User: A lone tyrosine sits among the charged side chains of a helical site on a bacterial GatB/YqeY domain-containing protein. What does this target want from a 93-residue minibinder?

Target: MAAEIRSKIEEALKEAIRNRDETAKNALRGLLTAMKNREKELMKELDDQEVVKIVSSQVKMRRESVEQYKQGGRDDLVEKEEAEIRVLEQFLPRPLTDEELERLVEECIEEVKAKTPRDLGKVMKIIMPRVAGRADGKIVNEMVRKKLSG

Starting binder: SDEYEGLTQSQLVRKIQKAIREMPGVTGAIKAYLQRAIQFIADDPDRELSPKVLRRVVRGAKSGKLSEVLEALAELADDAETLQLLRDAEAAA

Predicted starting complex, target first:
């Protein structure tokens, strides 16, 4: 069965072409190419979960570039990257609320029996796959660190 | 002893992206320009890219040789925006 999110991505590309929206065209064309490459590697059509993983990776790469462009004083590139992020984010699952994230952090701390800031790495190792695309990794890190400090 | 021999184009592109992320001796801004350039170069999965040139990119990135990476990526580039990213990376060096 074809992925429902794939159809939404394809429709968004058609709309971007119609509107001459170069930002959306670039983001969506690159996304569809990454999806086609993954399908060739798996030798099967992607389901929605696999599409979300690709979208999340694309967003993460652009957020990293934004930080580097800010440090380099390239606000023009920051604006372009952030605009592409907004296009891609519409295909991600909804972000965790602060309450949901805090609950997940507490569960992960208890799961690895973390007690001190030296245990931060243990907690981060198990929580980051579970947040995948639903929370900012820096925010997660800060919340875990604060809870382990007391 | 050539760990990149026999890899698909898609696998080589992923190795390049990893090598750029870990590239010694260059700033994060240069890495960001290079990552964007390889993304544009590889954005058409039906476009055949020279495996020999792709392997030059990954080896250059792993050894921190920016000029070799720029030259190899320029051989692969097929548009003005990609070439401009490579000039931006060079200017930032």
């Amino acid at each position: 069965m074809a992925a429902e999110i794939r159809s939404k991505i394809e429709e968004a590309l058609k709309e971007a072409i119609r509107n001459r929206d170069e930002t959306a065209k670039n983001a969506l064309r690159g996304l569809l190419t990454a999806m086609k490459n993954r399908e060739k590697e798996l030798m099967k059509e992607l389901d929605d979960q696999e599409v979300v993983k690709i979208v999340s990776s694309q967003v993460k790469m652009r957020r990293e570039s934004v930080e580097q462009y800010k440090q380099g004083g390239r606000d023009d590139l920051v604006e372009k990257e952030e605009a592409e992020i907004r296009v891609l984010e519409q295909f991600l699952p909804r972000p965790l609320t602060d309450e949901e994230l805090e609950r997940l952090v507490e569960e992960c701390i208890e799961e690895v029996k973390a007690k001190t800031p030296r245990d931060l790495g243990k907690v981060m190792k198990i929580i980051m796959p579970r947040v995948a695309g639903r929370a900012d990794g820096k925010i997660v890190n800060e919340m875990v660190r604060k809870k382990l400090s007391g | 002893s050539d760990e990149y021999e026999g890899l698909t184009q898609s696998q080589l592109v992923r190795k390049i992206q990893k090598a750029i992320r870990e590239m010694p001796g260059v700033t994060g801004a240069i890495k960001a320009y290079l990552q964007r350039a390889i993304q544009f170069i590889a954005d058409d999965p039906d476009r055949e890219l020279s495996p020999k040139v792709l392997r030059r990119v990954v080896r250059g990135a792993k050894s921190g040789k920016l000029s070799e990476v720029l030259e190899a990526l320029a051989e692969l580039a097929d548009d003005a925006e990609t070439l401009q990213l490579l000039r931006d990376a060079e200017a930032a060096a």

Advisor: The structures, and every verdict on whether binding rises, falls or holds, are computed rather than measured. Each variant is made from the incumbent, the best design so far, and compared with it.

User: What does S10G do in the binder's first helix?

Advisor: The modelled interaction gets stronger, and this variant becomes the incumbent. Ser10 hydrogen-bonds to target Glu41, whereas glycine only grazes that residue and Asn37. Binder Thr8 takes over the bond to Glu41, so removing the side chain may let this region settle more comfortably.

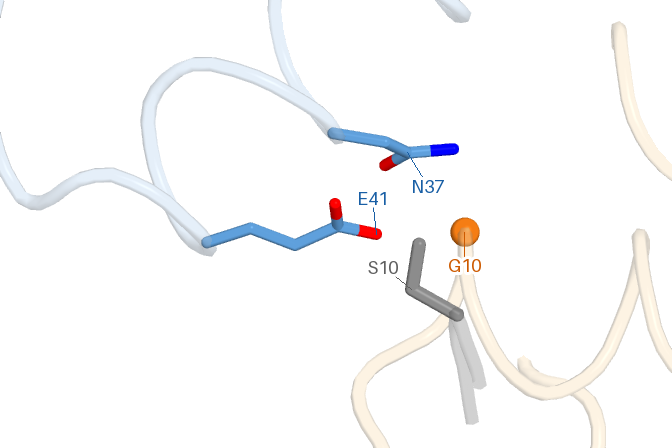
S10G beside target Asn37 and Glu41, with the old residue gray, the new one orange and the target's residues blue. Throughout, dashed lines are the polar contacts of just the one model drawn; the discussion ignores those that don't recur across predictions.

User: And D43R, in the second helix?

Advisor: It ranks far higher and is carried forward with Gly10. Both residues hydrogen-bond through their backbone to target Thr33, but arginine trades packing against target Gly30 for a hydrogen bond to Asn26. Its reach, along with new packing elsewhere, seems to outweigh the nearby positive charge of target Arg29.

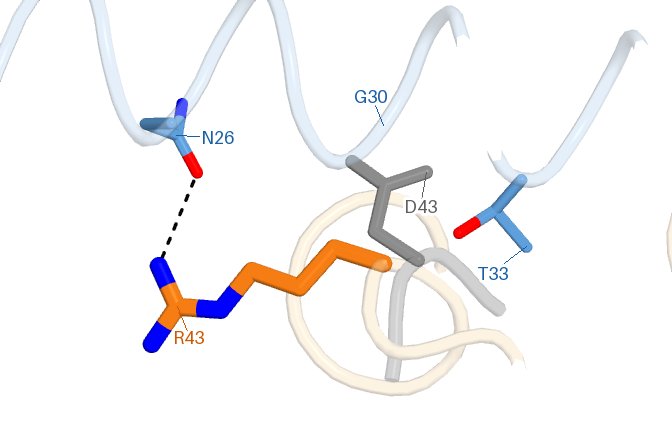
D43R with target Asn26, Gly30 and Thr33.

User: How does E81S fare in the fifth helix?

Advisor: The modelled interaction gets much weaker. Binder Glu81 forms a salt bridge with target Lys80, while the short, neutral serine finds no lasting partner. Binder Gln39 also loses its hydrogen bonds to target Arg62 and Glu84.

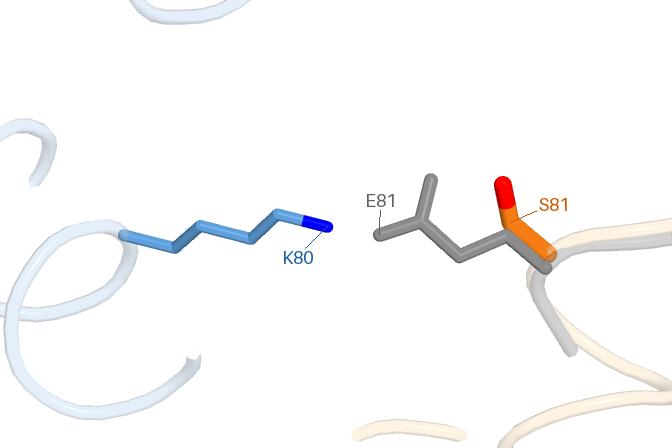
E81S with target Lys80.

User: What about Q35Y in the second helix?

Advisor: The ranking is essentially unchanged, so the incumbent stays. Tyrosine rests against target Met61, which glutamine only brushes. However, binder Gln17 loses its own contact with that methionine, and the gains and losses may cancel.

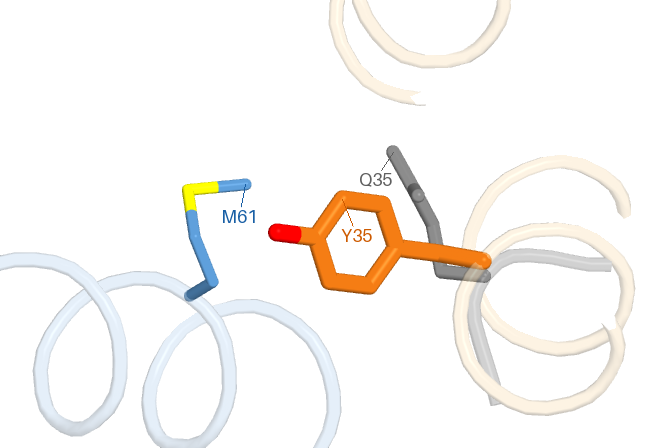
Q35Y with target Met61.

User: And Q11N in the first helix?

Advisor: It ranks about level, and Gln11 is retained. Glutamine lies against target Glu41, and the shorter asparagine makes a backbone hydrogen bond to the same residue, apparently an even exchange.

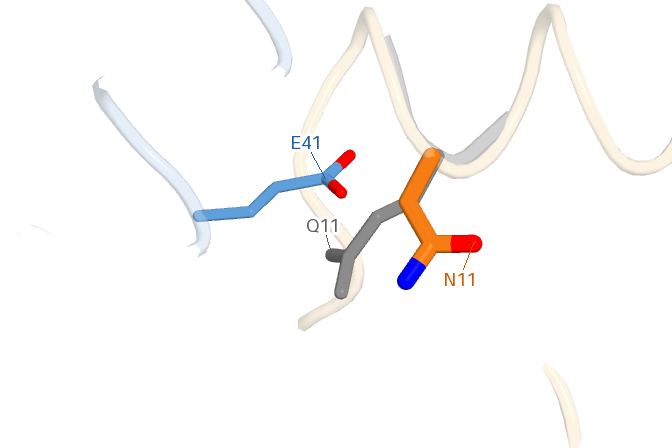
Q11N with target Glu41.

User: What happens with A32T in the second helix?

Advisor: This variant ranks lower. Like alanine, threonine nestles against target Ser65, Gln68 and Tyr69, but the backbone hydrogen bond to Tyr69 disappears. A branched side chain probably disturbs a close fit around the tyrosine.

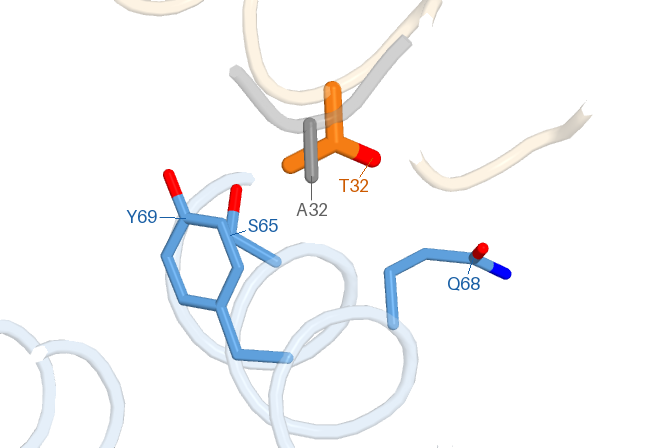
A32T with target Ser65, Gln68 and Tyr69.

User: One turn further along, what does R36P do?

Advisor: It ranks far lower. Arg36 forms salt bridges with target Glu81 and Glu84, and with proline the binder cannot be placed reliably. Proline removes the positive charge and tends to break helices, and either effect could be responsible.

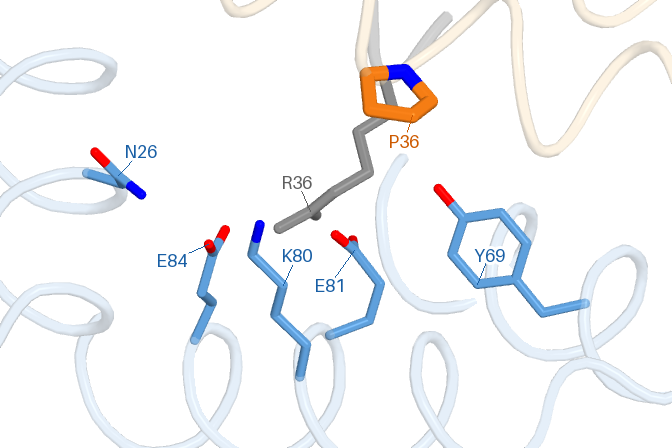
R36P with target residues including Glu81 and Glu84.

User: How about G28T, near the start of that helix?

Advisor: The modelled interaction weakens sharply. Threonine adds a hydrogen bond to target Gln68, which glycine scarcely reaches, but binder Ala32 loses both its packing and its backbone bond with target Tyr69. The new bond seems to come at the expense of the neighbouring fit.

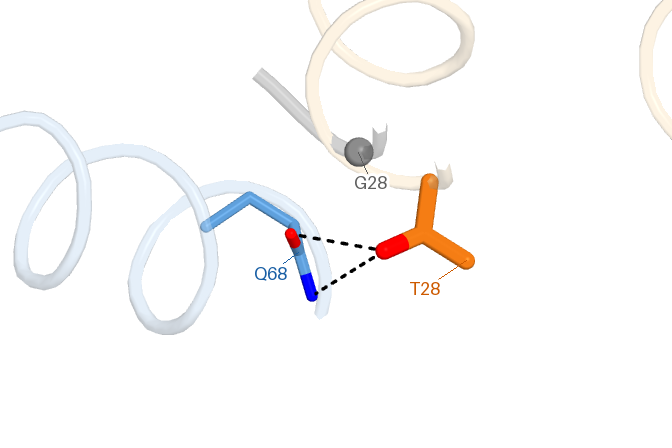
G28T with target Gln68.

User: And G28Y at the same position?

Advisor: It also ranks far below the incumbent. The ring lies against target Gln68, while binder Ala29 loses its backbone bond to that residue and binder Gln39 loses its hydrogen bonds. Both replacements suggest that a side chain here interferes with the helix's close approach.

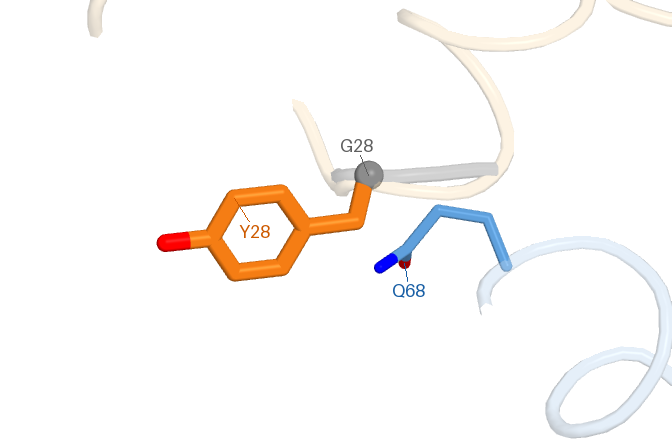
G28Y with target Gln68.

User: What does Q17W do in the first helix?

Advisor: The modelled interaction becomes much weaker. Tryptophan contacts target Met61 as glutamine does, so that contact doesn't explain the drop. Its bulk may shift the binder: new bonds form to target Asn37 and Lys40, but binder Ala32 loses its bond to target Tyr69.

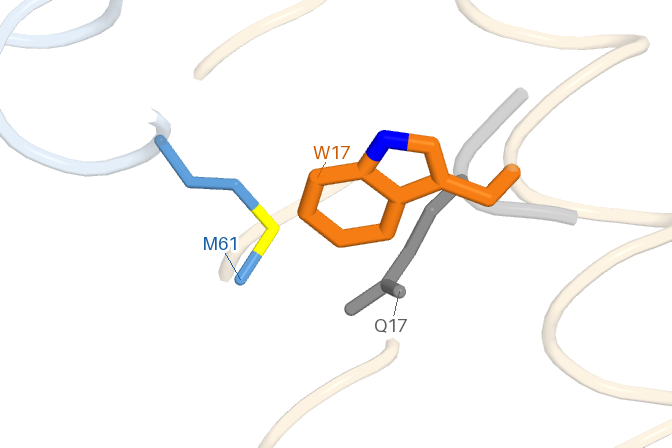
Q17W with target Met61.

User: How does E81D compare?

Advisor: It ranks far lower. Aspartate keeps the negative charge but, like serine, fails to hold target Lys80, and binder Gln39 again loses its bonds. Glutamate's extra methylene appears necessary to span the gap.

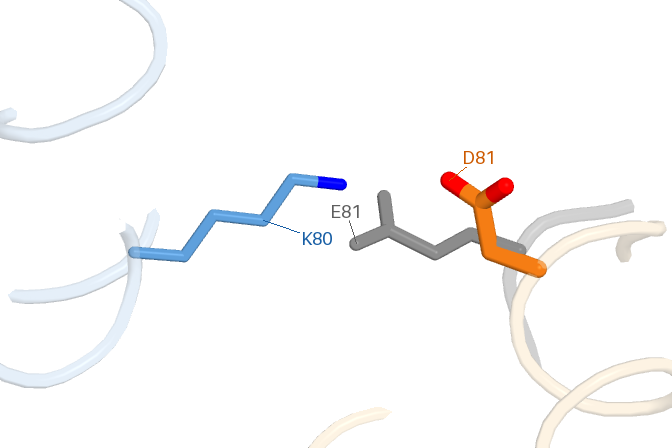
E81D with target Lys80.

User: What about Q39E in the second helix?

Advisor: The result is a much weaker modelled interaction. Glutamine's amide can both donate and accept hydrogen bonds, and it engages target Arg62 and Glu84 together. Glutamate gains a salt bridge to Arg62 but brings a negative charge beside Glu84, a repulsion that plausibly dominates.

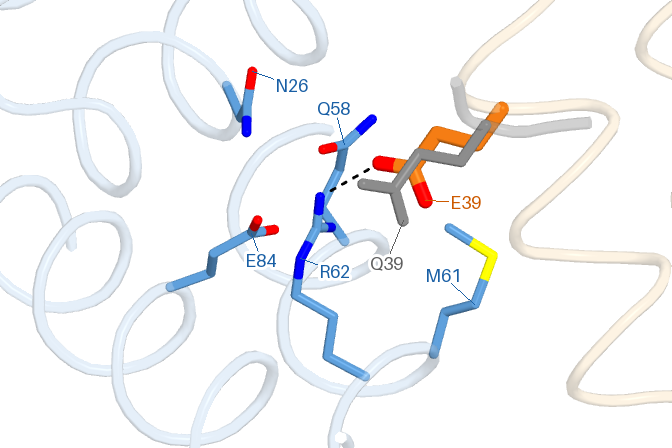
Q39E with target residues including Arg62 and Glu84.

User: And R43Y?

Advisor: This variant falls far down the ranking. Arg43 bonds to target Asn26 and Thr33, whereas tyrosine yields no dependable binding geometry, leaving no new contacts to interpret. A rigid ring may be unable to follow the path of a long, flexible arginine.

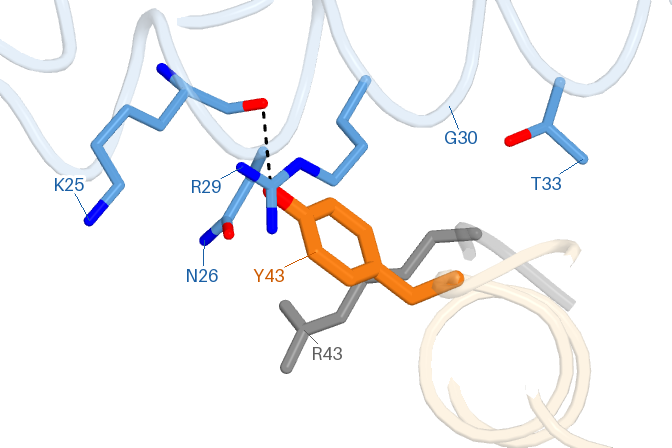
R43Y with target residues including Asn26, Arg29 and Thr33.

User: What happens with G10K?

Advisor: It ranks much lower. Glycine sits lightly by target Asn37 and Glu41, and with lysine the arrangement of the complex becomes uncertain. Although lysine could in principle pair with Glu41, glycine's advantage over both serine and lysine suggests that space is limiting.

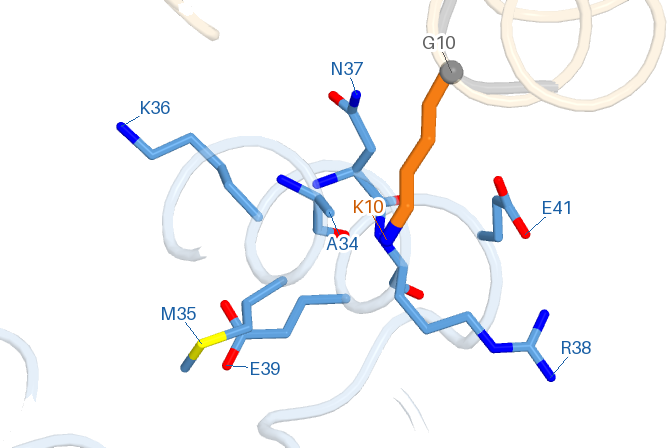
G10K laid onto the earlier design's pose, with target residues including Asn37, Arg38 and Glu41.

User: How does A29L fare in the second helix?

Advisor: The modelled interaction gets stronger, making this the new incumbent. Leucine keeps alanine's backbone hydrogen bond to target Gln68 and also reaches Tyr69. Covering more of that aromatic ring with a nonpolar side chain likely accounts for the gain.

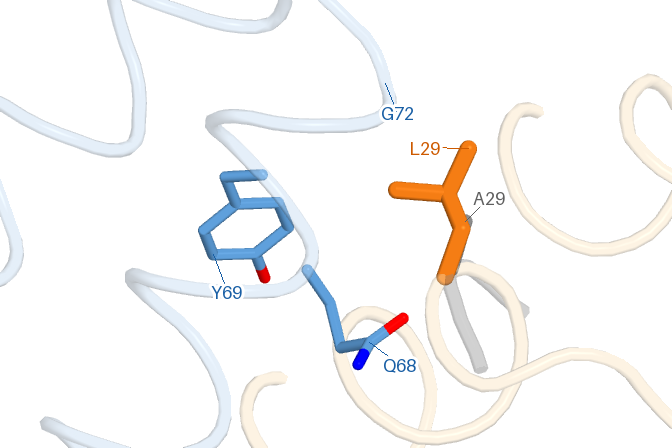
A29L with target Gln68, Tyr69 and Gly72.

User: And Q39R?

Advisor: It ranks about the same, so Gln39 stays. Arginine exchanges glutamine's hydrogen bonds for salt bridges with target Glu81 and Glu84, but presses against the positive target Arg62. The bridge from binder Arg21 to target Glu64 also goes, so the costs seem to offset the new attractions.

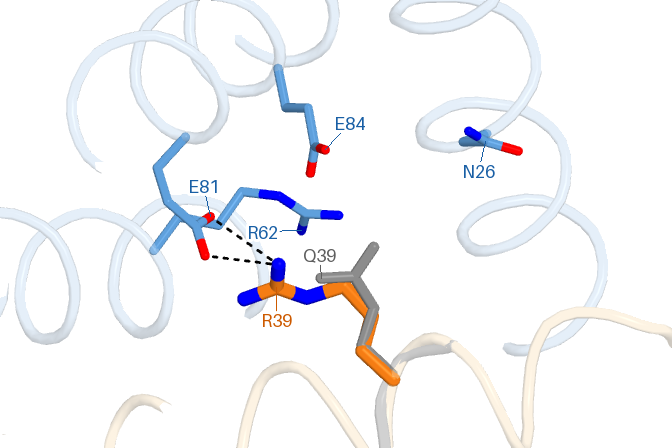
Q39R with target Asn26, Arg62, Glu81 and Glu84.

User: Which design comes out best overall?

Advisor: The one carrying S10G, D43R and A29L, which ranks far higher than the start and has a confidently predicted interface.

Final binder: SDEYEGLTQGQLVRKIQKAIREMPGVTGLIKAYLQRAIQFIARDPDRELSPKVLRRVVRGAKSGKLSEVLEALAELADDAETLQLLRDAEAAA

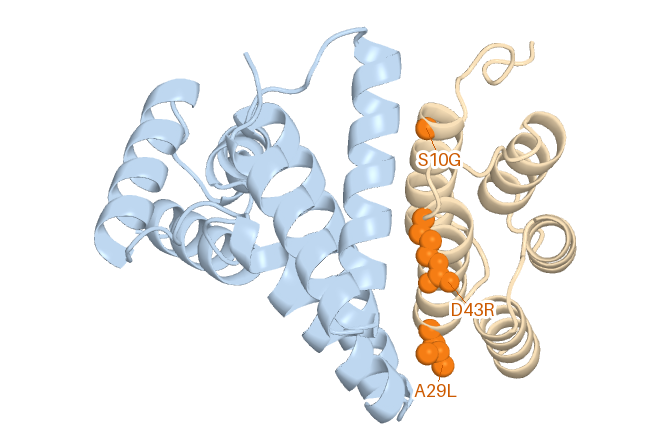
The final complex, with the target pale blue, the binder pale orange and the side chains that differ from the start as orange spheres.

User: So what does this target want from a binder?

Advisor: The predictions favor a second helix fitted closely around target Tyr69, with glycine at binder position 28, a nonpolar leucine at 29 and a small alanine at 32. Binder Tyr33 also lies against this patch, and binder Asp88 pairs with target Arg74, though no variant tests either.

Around that patch, they favor polar side chains of suitable charge and length: binder Arg36 for target Glu81 and Glu84, binder Arg43 for target Asn26, and binder Glu81 for target Lys80. At position 39, between opposite charges, glutamine and arginine do about equally well. Glycine is preferred at 10, while positions 11 and 35 tolerate the replacements tried.

They disfavor added bulk at binder positions 10, 17, 28 and 32, proline at 36, glutamate at 39, aspartate or tyrosine at 43, and shorter side chains at 81. An extra contact looks most useful when it preserves the hydrogen bonds already around it.